Biochemist: The target is the hydrogenase transcriptional regulatory protein hupR1 from Gimesia chilikensis, and the binder is a nanobody.

Target sequence: MNWLILLVDDDPLILKSIRGALRPLEQTGTQIWSCHSAKEAIQILEESPIDLIISDENMGEMKGTELLSWVSGHSPETRRIILTGDHSLSPLIDSHSPAGVDAYLTKPFKNQDVLSIVVWLMTN

Starting design: QLQLVESGGGLVQAGGSMRLSCAASRNIIDYIMGWHRQAPGKQRELVAKIHGGLIYYADSVKGRFTISRDNTKNTVYLQMNSLKVEDTAVYYCAAFNSRTLQEYWGQGTQVTVSS

Structure prediction before any mutation:
Amino acid sequence: MNWLILLVDDDPLILKSIRGALRPLEQTGTQIWSCHSAKEAIQILEESPIDLIISDENMGEMKGTELLSWVSGHSPETRRIILTGDHSLSPLIDSHSPAGVDAYLTKPFKNQDVLSIVVWLMTN
Amino acid sequence: QLQLVESGGGLVQAGGSMRLSCAASRNIIDYIMGWHRQAPGKQRELVAKIHGGLIYYADSVKGRFTISRDNTKNTVYLQMNSLKVEDTAVYYCAAFNSRTLQEYWGQGTQVTVSS
Repeated sequence: MNWLILLVDDDPLILKSIRGALRPLEQTGTQIWSCHSAKEAIQILEESPIDLIISDENMGEMKGTELLSWVSGHSPETRRIILTGDHSLSPLIDSHSPAGVDAYLTKPFKNQDVLSIVVWLMTN
Repeated sequence: QLQLVESGGGLVQAGGSMRLSCAASRNIIDYIMGWHRQAPGKQRELVAKIHGGLIYYADSVKGRFTISRDNTKNTVYLQMNSLKVEDTAVYYCAAFNSRTLQEYWGQGTQVTVSS
């Protein structure tokens, strides 16, 4: 597995938790990068091909859905996940969304749920 | 050591229907189960996959093919309707364990769609 995954969250504990859930992928060759803001994420995406972005929904300056809408225009091959506290949302897989979101993960999350959705989106 | 055995392939006329089955040697609840196909001279492509409540279809088969599973029989199905000549391929059942990252393949079943 030689994917490049970008995590975007202004909470370092959430970043650590997601990286921990994805550790089996790192052990097989996947790289996991993280940043703390939508601005940093855009800078990274302008310079590097990212296979998957996982973004927090609420980051103060820009909503994750706004960031991922930009990503869908800039890099349509990049898979896109939103982390949300909104339990009314169902996961959306292969659904066309105005925000360009491929799936939702609700907080709190279990490590296996994070890993399963990522593997689902990234395997062809 | 998951073994996958496909069945149900054969010859069918365009516009016809066919159902493929994939029997697994053990419980499949923790696996992403999928159907892939490889036409002569082409790369293998994902047709459909299923895991928990999640289902995916390739655009070329959406609306015509249906993937399903029966966990009590450890079996995954592919119902293929409105078949076209371009659906002619060897169809493979595949299983992917998202925890161990292990991948398993059946030996394939030929589907031939004649005009």

How does this design sit on the target?

Structural biologist: Every structure and binding outcome here comes from computation, not experimental measurement. Numbering is sequential along each chain, with no antibody scheme.

The binder's Ile32 in CDR1 and Lys49, His51, Leu54 and Tyr56 in CDR2 gather around Trp120 on a target helix. Lys49 also hydrogen-bonds to the target backbone at Trp120 and Thr123, while Ile32 touches target Val119 and framework Leu46 meets target Asn124.

In CDR3, Phe96 rests against target Met1, Val119 and Thr123. Ser98 hydrogen-bonds to target Gln112 and Ser116 and touches Val119, Arg99 lies against that same glutamine, and Leu101 covers target Met1, Leu25 and Thr28. Each variant is compared with its parent, the best design so far.

Biochemist: What do K49W and L54V do together in CDR2?

Structural biologist: They are predicted to impair binding severely, so the start remains the parent. No reliable pose emerges, leaving the new contacts unknown. Tryptophan lacks the ammonium group that lysine offers the target backbone, and valine has less reach toward target Trp120 than leucine. Either could contribute.

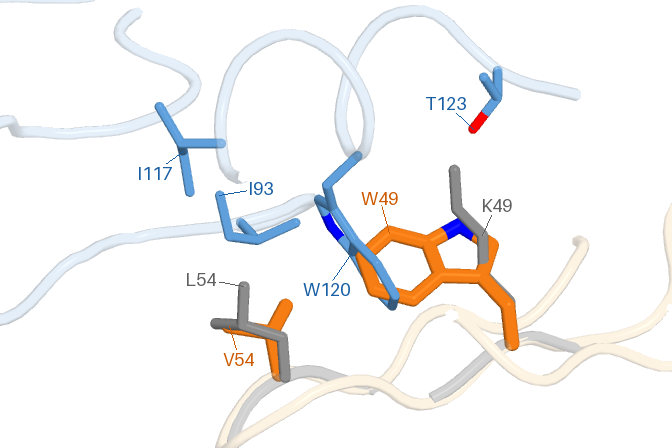
K49W and L54V laid onto the parent's pose near target Trp120 and Thr123, with old side chains gray, new ones orange and target residues blue. In every panel, a dashed line is a polar contact in that particular model; the description keeps to bonds found in a majority of the models.

Biochemist: What about F96L in CDR3?

Structural biologist: The modelled interaction gets stronger, and this variant becomes the parent. Of the ring's contacts with target Met1, Val119 and Thr123, leucine keeps only Thr123. Target Val119 meanwhile gains binder Leu101 as a partner and loses Ser98. The smaller side chain may let the loop settle more comfortably.

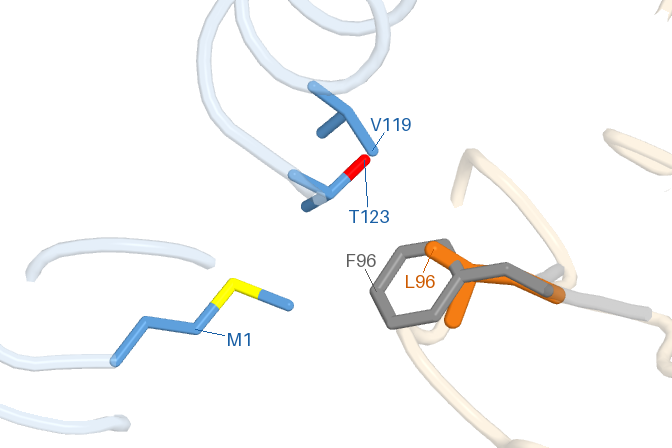
F96L beside target Met1, Val119 and Thr123.

Biochemist: And I50W in CDR2?

Structural biologist: It is predicted to bind more weakly, so Ile50 stays. Both side chains only graze target Trp120, and the contacts don't explain the loss. The bulky indole might disturb the binder's own packing.

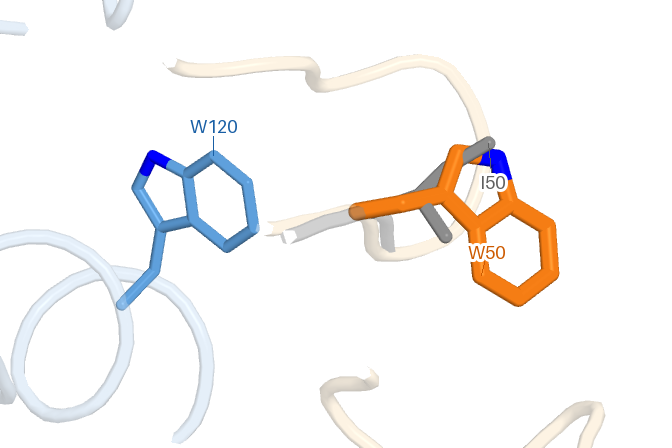
I50W with target Trp120.

Biochemist: How does I32R in CDR1 fare alongside H51Y in CDR2?

Structural biologist: The pair is predicted to diminish binding greatly and is dropped. Arg32 keeps target Trp120 and hydrogen-bonds to Thr123 and the Asn124 backbone, but gives up isoleucine's contact with Val119. Tyr51 retains histidine's contact with target Trp120 and adds packing and a hydrogen bond at Ser116. Placing a charge on a hydrophobic patch may cost more than those bonds repay, though neither change is isolated.

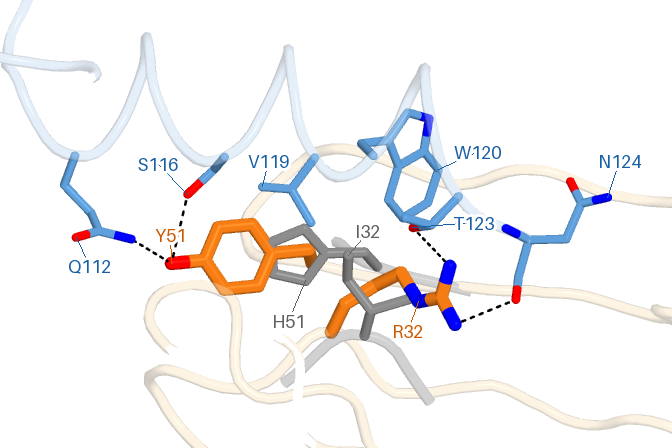
I32R and H51Y among target Ser116, Val119, Trp120, Thr123 and Asn124.

Biochemist: What happens with S98N in CDR3?

Structural biologist: It is predicted to be harmless, with no gain, and the parent stands. Asparagine keeps the hydrogen bond to target Ser116 but loses serine's packing there and its bond to Gln112. That suggests those lost contacts are dispensable.

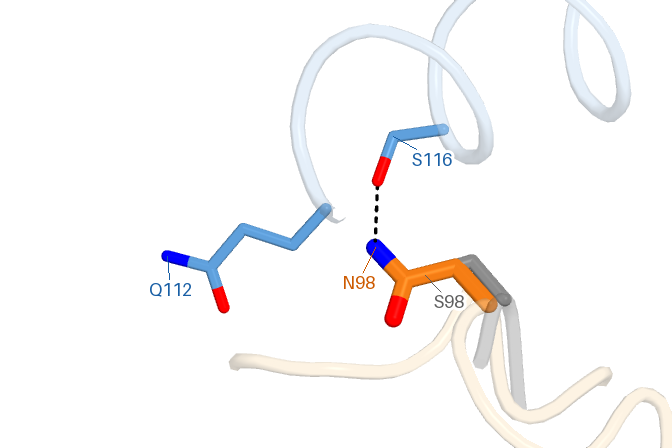
S98N next to target Gln112 and Ser116.

Biochemist: And Q102D, further along that loop?

Structural biologist: Predicted binding is about the same, so Gln102 stays. Neither residue has a lasting contact with the target, which probably explains why the charge is tolerated. Binder Lys49 gains a hydrogen bond to target Thr123, without evident benefit.

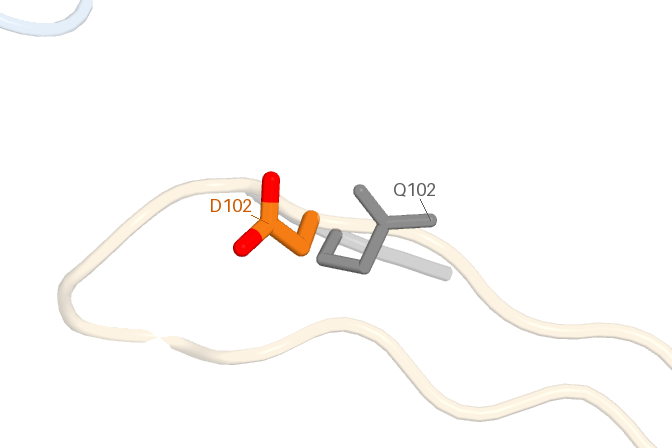
Q102D, with no target residue near enough to draw.

Biochemist: Suppose I32Q is combined with I50W?

Structural biologist: The modelled interaction gets much weaker, and neither is kept. The variant cannot be placed with confidence. I50W is already unfavorable alone, and polar glutamine may add to the damage where Ile32 lay against the target's hydrophobic Val119 and Trp120.

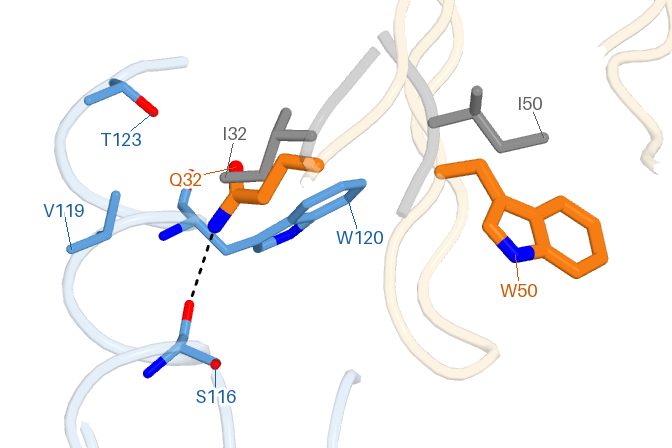
I32Q and I50W with target Ser116, Val119, Trp120 and Thr123.

Biochemist: What does L54Y do in CDR2?

Structural biologist: That change is predicted to be harmful, so Leu54 remains. Leucine in the parent touches target Leu92 and Trp120, and so does tyrosine, leaving no obvious cause in the contacts. A rigid ring may simply fit that space less well.

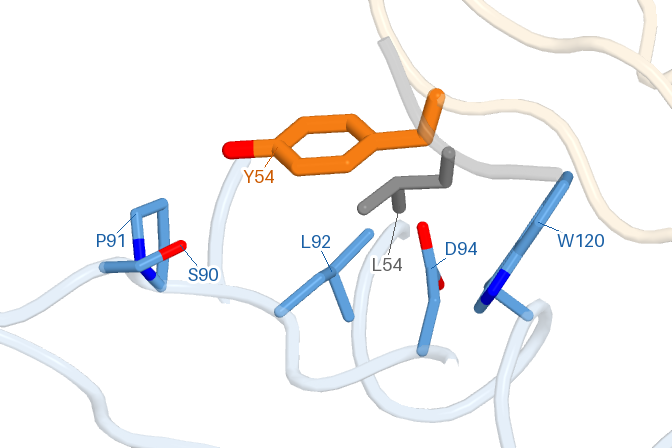
L54Y near target Pro91, Leu92 and Trp120.

Biochemist: How about H51Y with the CDR3 change R99Q?

Structural biologist: This variant is predicted to bind far more tightly and becomes the parent. Tyr51 again holds target Trp120 while adding packing and a hydrogen bond at Ser116. Arg99 only brushed target Pro24, Gln112 and Leu115, whereas glutamine nestles against Gln112 and hydrogen-bonds to its backbone and to Ser116.

Both new residues engage the helix more closely, so the credit can't be divided. The result does point to arginine as the likely problem in the earlier I32R and H51Y pair.

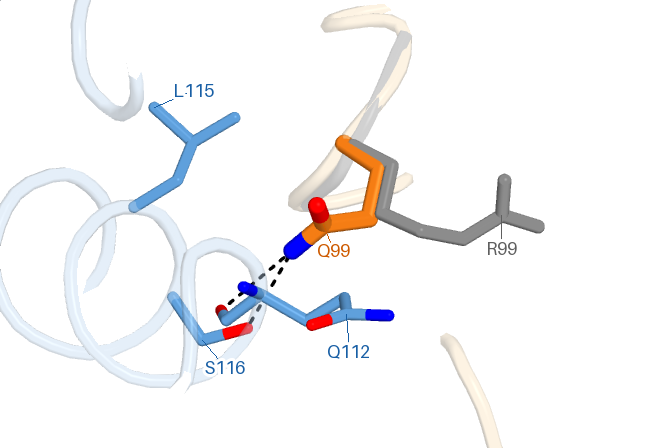
R99Q beside target Gln112, Leu115 and Ser116.

Biochemist: What comes of S98I and Q99Y, side by side in CDR3?

Structural biologist: Together they are predicted to boost binding, and both are carried forward. Ile98 still touches target Ser116, without serine's hydrogen bond or its Val119 contact. Tyr99 exchanges glutamine's contacts for packing against target Leu115. Binder Tyr51 shifts its hydrogen bond from target Ser116 to Gln112, and binder Leu96 loses a contact it had in the parent with target Val119. Burying nonpolar surface may be worth more here than hydrogen bonds that compete with water.

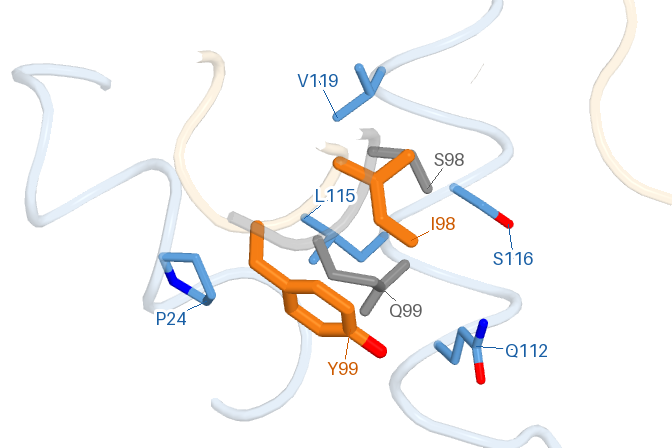
S98I and Q99Y with target Gln112, Leu115, Ser116 and Val119.

Biochemist: And I50V in CDR2 with L101V in CDR3?

Structural biologist: The modelled interaction hardly changes, and the parent is retained. Val50, like isoleucine, just skims target Trp120. Val101 keeps target Met1 but no longer reaches Leu25 or Val119, so a shorter hydrophobic residue seems tolerable there.

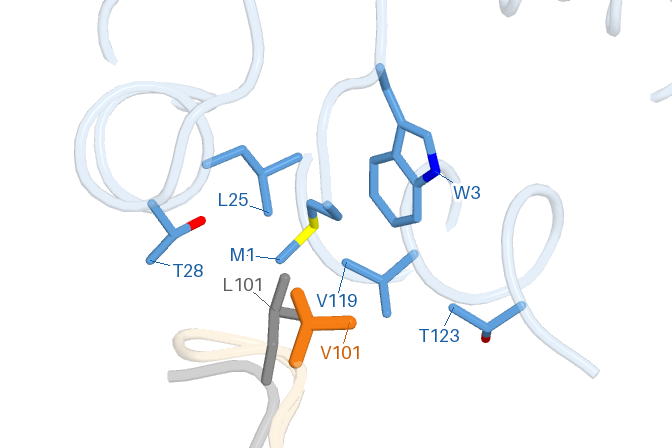
L101V near target Met1, Leu25 and Val119.

Biochemist: What about K49Y with T100Y in CDR3?

Structural biologist: They are predicted to be very harmful and are set aside. The model finds no convincing pose. Thr100 scarcely met target Thr28, whereas Lys49 bonded to the target backbone at Trp120 and Thr123. Losing lysine is the likelier cause, though added bulk at position 100 could matter.

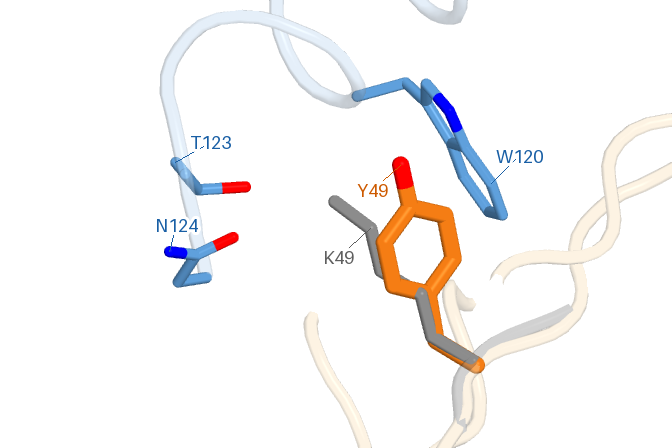
K49Y laid onto the parent's pose, with target Trp120, Thr123 and Asn124.

Biochemist: How do Y51F and Y56L behave in CDR2?

Structural biologist: They are predicted to leave binding roughly level, so both tyrosines stay. Phe51 still lies against target Ser116 and Trp120 but cannot hydrogen-bond to Gln112, and Leu56 preserves the contact with target Trp120. Binder Tyr99 picks up a bond to target Gln112, and binder Leu101 reaches target Trp3. The hydroxyl at position 51 looks optional, perhaps because these contacts compensate.

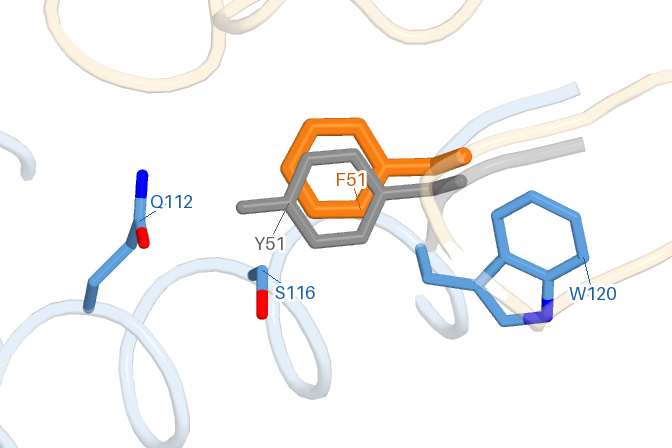
Y51F with target Gln112, Ser116 and Trp120.

Biochemist: What is the effect of K49F plus L101E?

Structural biologist: The variant is predicted to bind much more weakly and is not kept. Its placement is uncertain, but there are plausible costs at both sites. Phenylalanine cannot make lysine's hydrogen bonds, and glutamate brings a charge to where leucine met the target's nonpolar Met1, Leu25 and Val119.

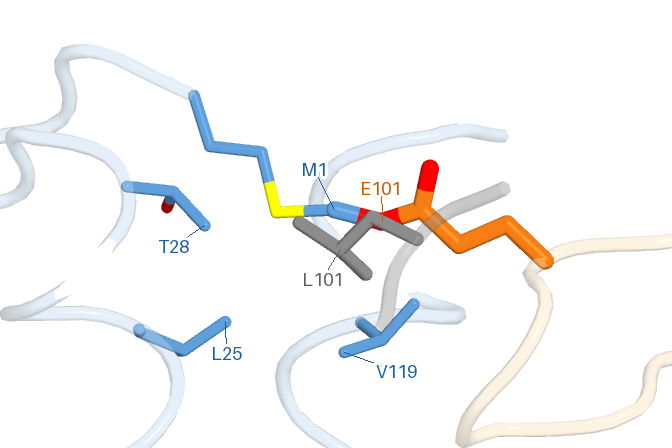
L101E with target Met1, Leu25, Thr28 and Val119.

Biochemist: And K49Y plus L101M?

Structural biologist: That pair is predicted to impair binding sharply, leaving the parent in place. There is no dependable pose to inspect. Methionine is hydrophobic and ought to suit leucine's patch on the target, so suspicion falls mainly on losing the backbone bonds of binder Lys49.

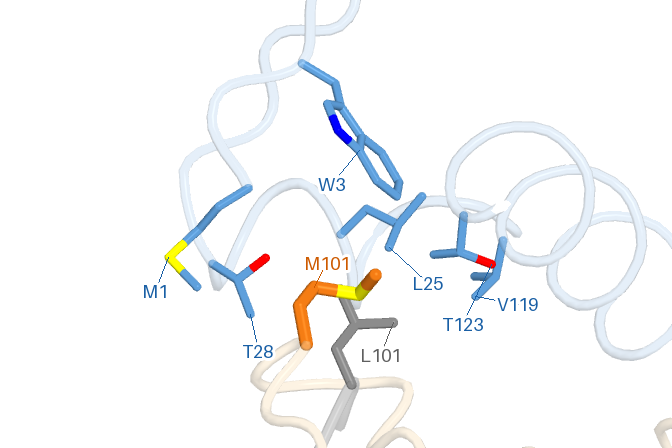
L101M near target Met1, Trp3, Leu25 and Val119.

Biochemist: What do Y51W and L54F do together?

Structural biologist: The modelled interaction gets far weaker, and both are discarded. Trp51 keeps target Ser116 and Trp120 but loses the hydrogen bond to Gln112. Phe54 adds target Pro91 to Leu92 and Trp120, and binder Tyr99 now touches target Gln112. The missing bond seems insufficient as an explanation, since Phe51 lacked it too. Larger rings may crowd the space around target Trp120, consistent with L54Y.

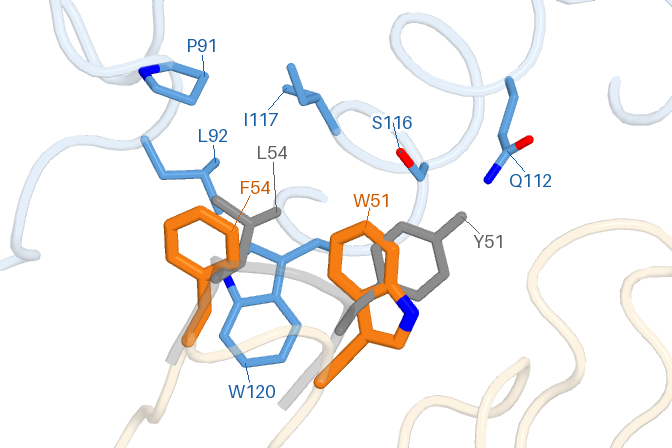
Y51W and L54F among target Pro91, Leu92, Gln112, Ser116 and Trp120.

Biochemist: How does K49F fare with L101V?

Structural biologist: It is predicted to diminish binding drastically, so the parent stays. No trustworthy pose is found. Valine at position 101 was tolerated alongside I50V despite its shorter reach, which implicates replacing Lys49 and losing its bonds to the target backbone.

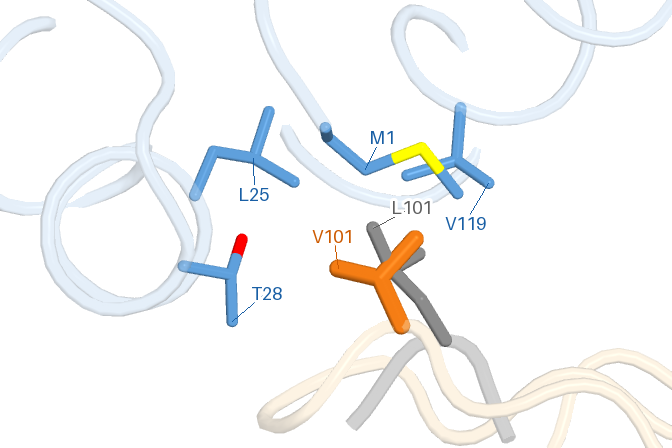
L101V with target Met1, Leu25, Thr28 and Val119.

Biochemist: Which design comes out best overall?

Structural biologist: The one carrying H51Y, F96L, S98I and R99Y, the last by way of glutamine. It is predicted to bind far more tightly than the start, and its interface is modelled with confidence.

Final design: QLQLVESGGGLVQAGGSMRLSCAASRNIIDYIMGWHRQAPGKQRELVAKIYGGLIYYADSVKGRFTISRDNTKNTVYLQMNSLKVEDTAVYYCAALNIYTLQEYWGQGTQVTVSS

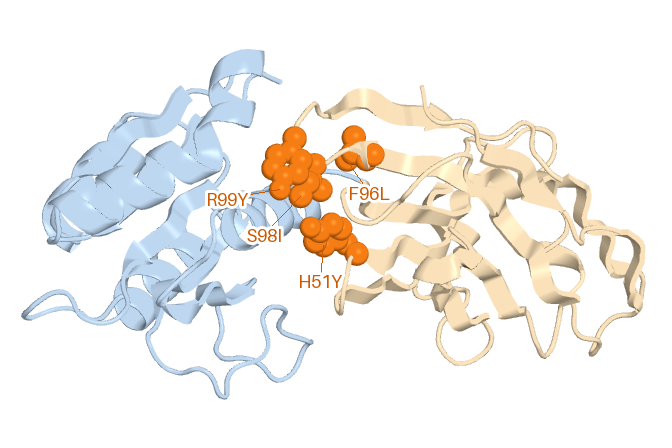
The whole final complex, with the target pale blue, the binder pale orange and side chains that differ from the start as orange spheres.

Biochemist: So what does this target want from a binder?

Structural biologist: The predictions favor a largely hydrophobic collar around target Trp120. On the binder, that means isoleucine at 32, leucine at 54, tyrosine or phenylalanine at 51, and tyrosine or leucine at 56. They also favor Lys49, whose slender side chain lies against that tryptophan while its tip bonds to the target backbone at the helix end.

In CDR3, they favor leucine over phenylalanine at 96, against target Thr123, and the pairing of Ile98 and Tyr99 against target Ser116 and Leu115. Binder Leu101 covers target Met1, Leu25 and Val119, with valine apparently acceptable.

They disfavor tryptophan at 50, aromatic rings at 54 and extra bulk at 51 and 54 together. Aromatic replacements for Lys49 and polar or charged residues at 32 also look best avoided, although those appear only in paired changes. Overall, a comfortable fit seems to count for more in these predictions than additional contacts or hydrogen bonds.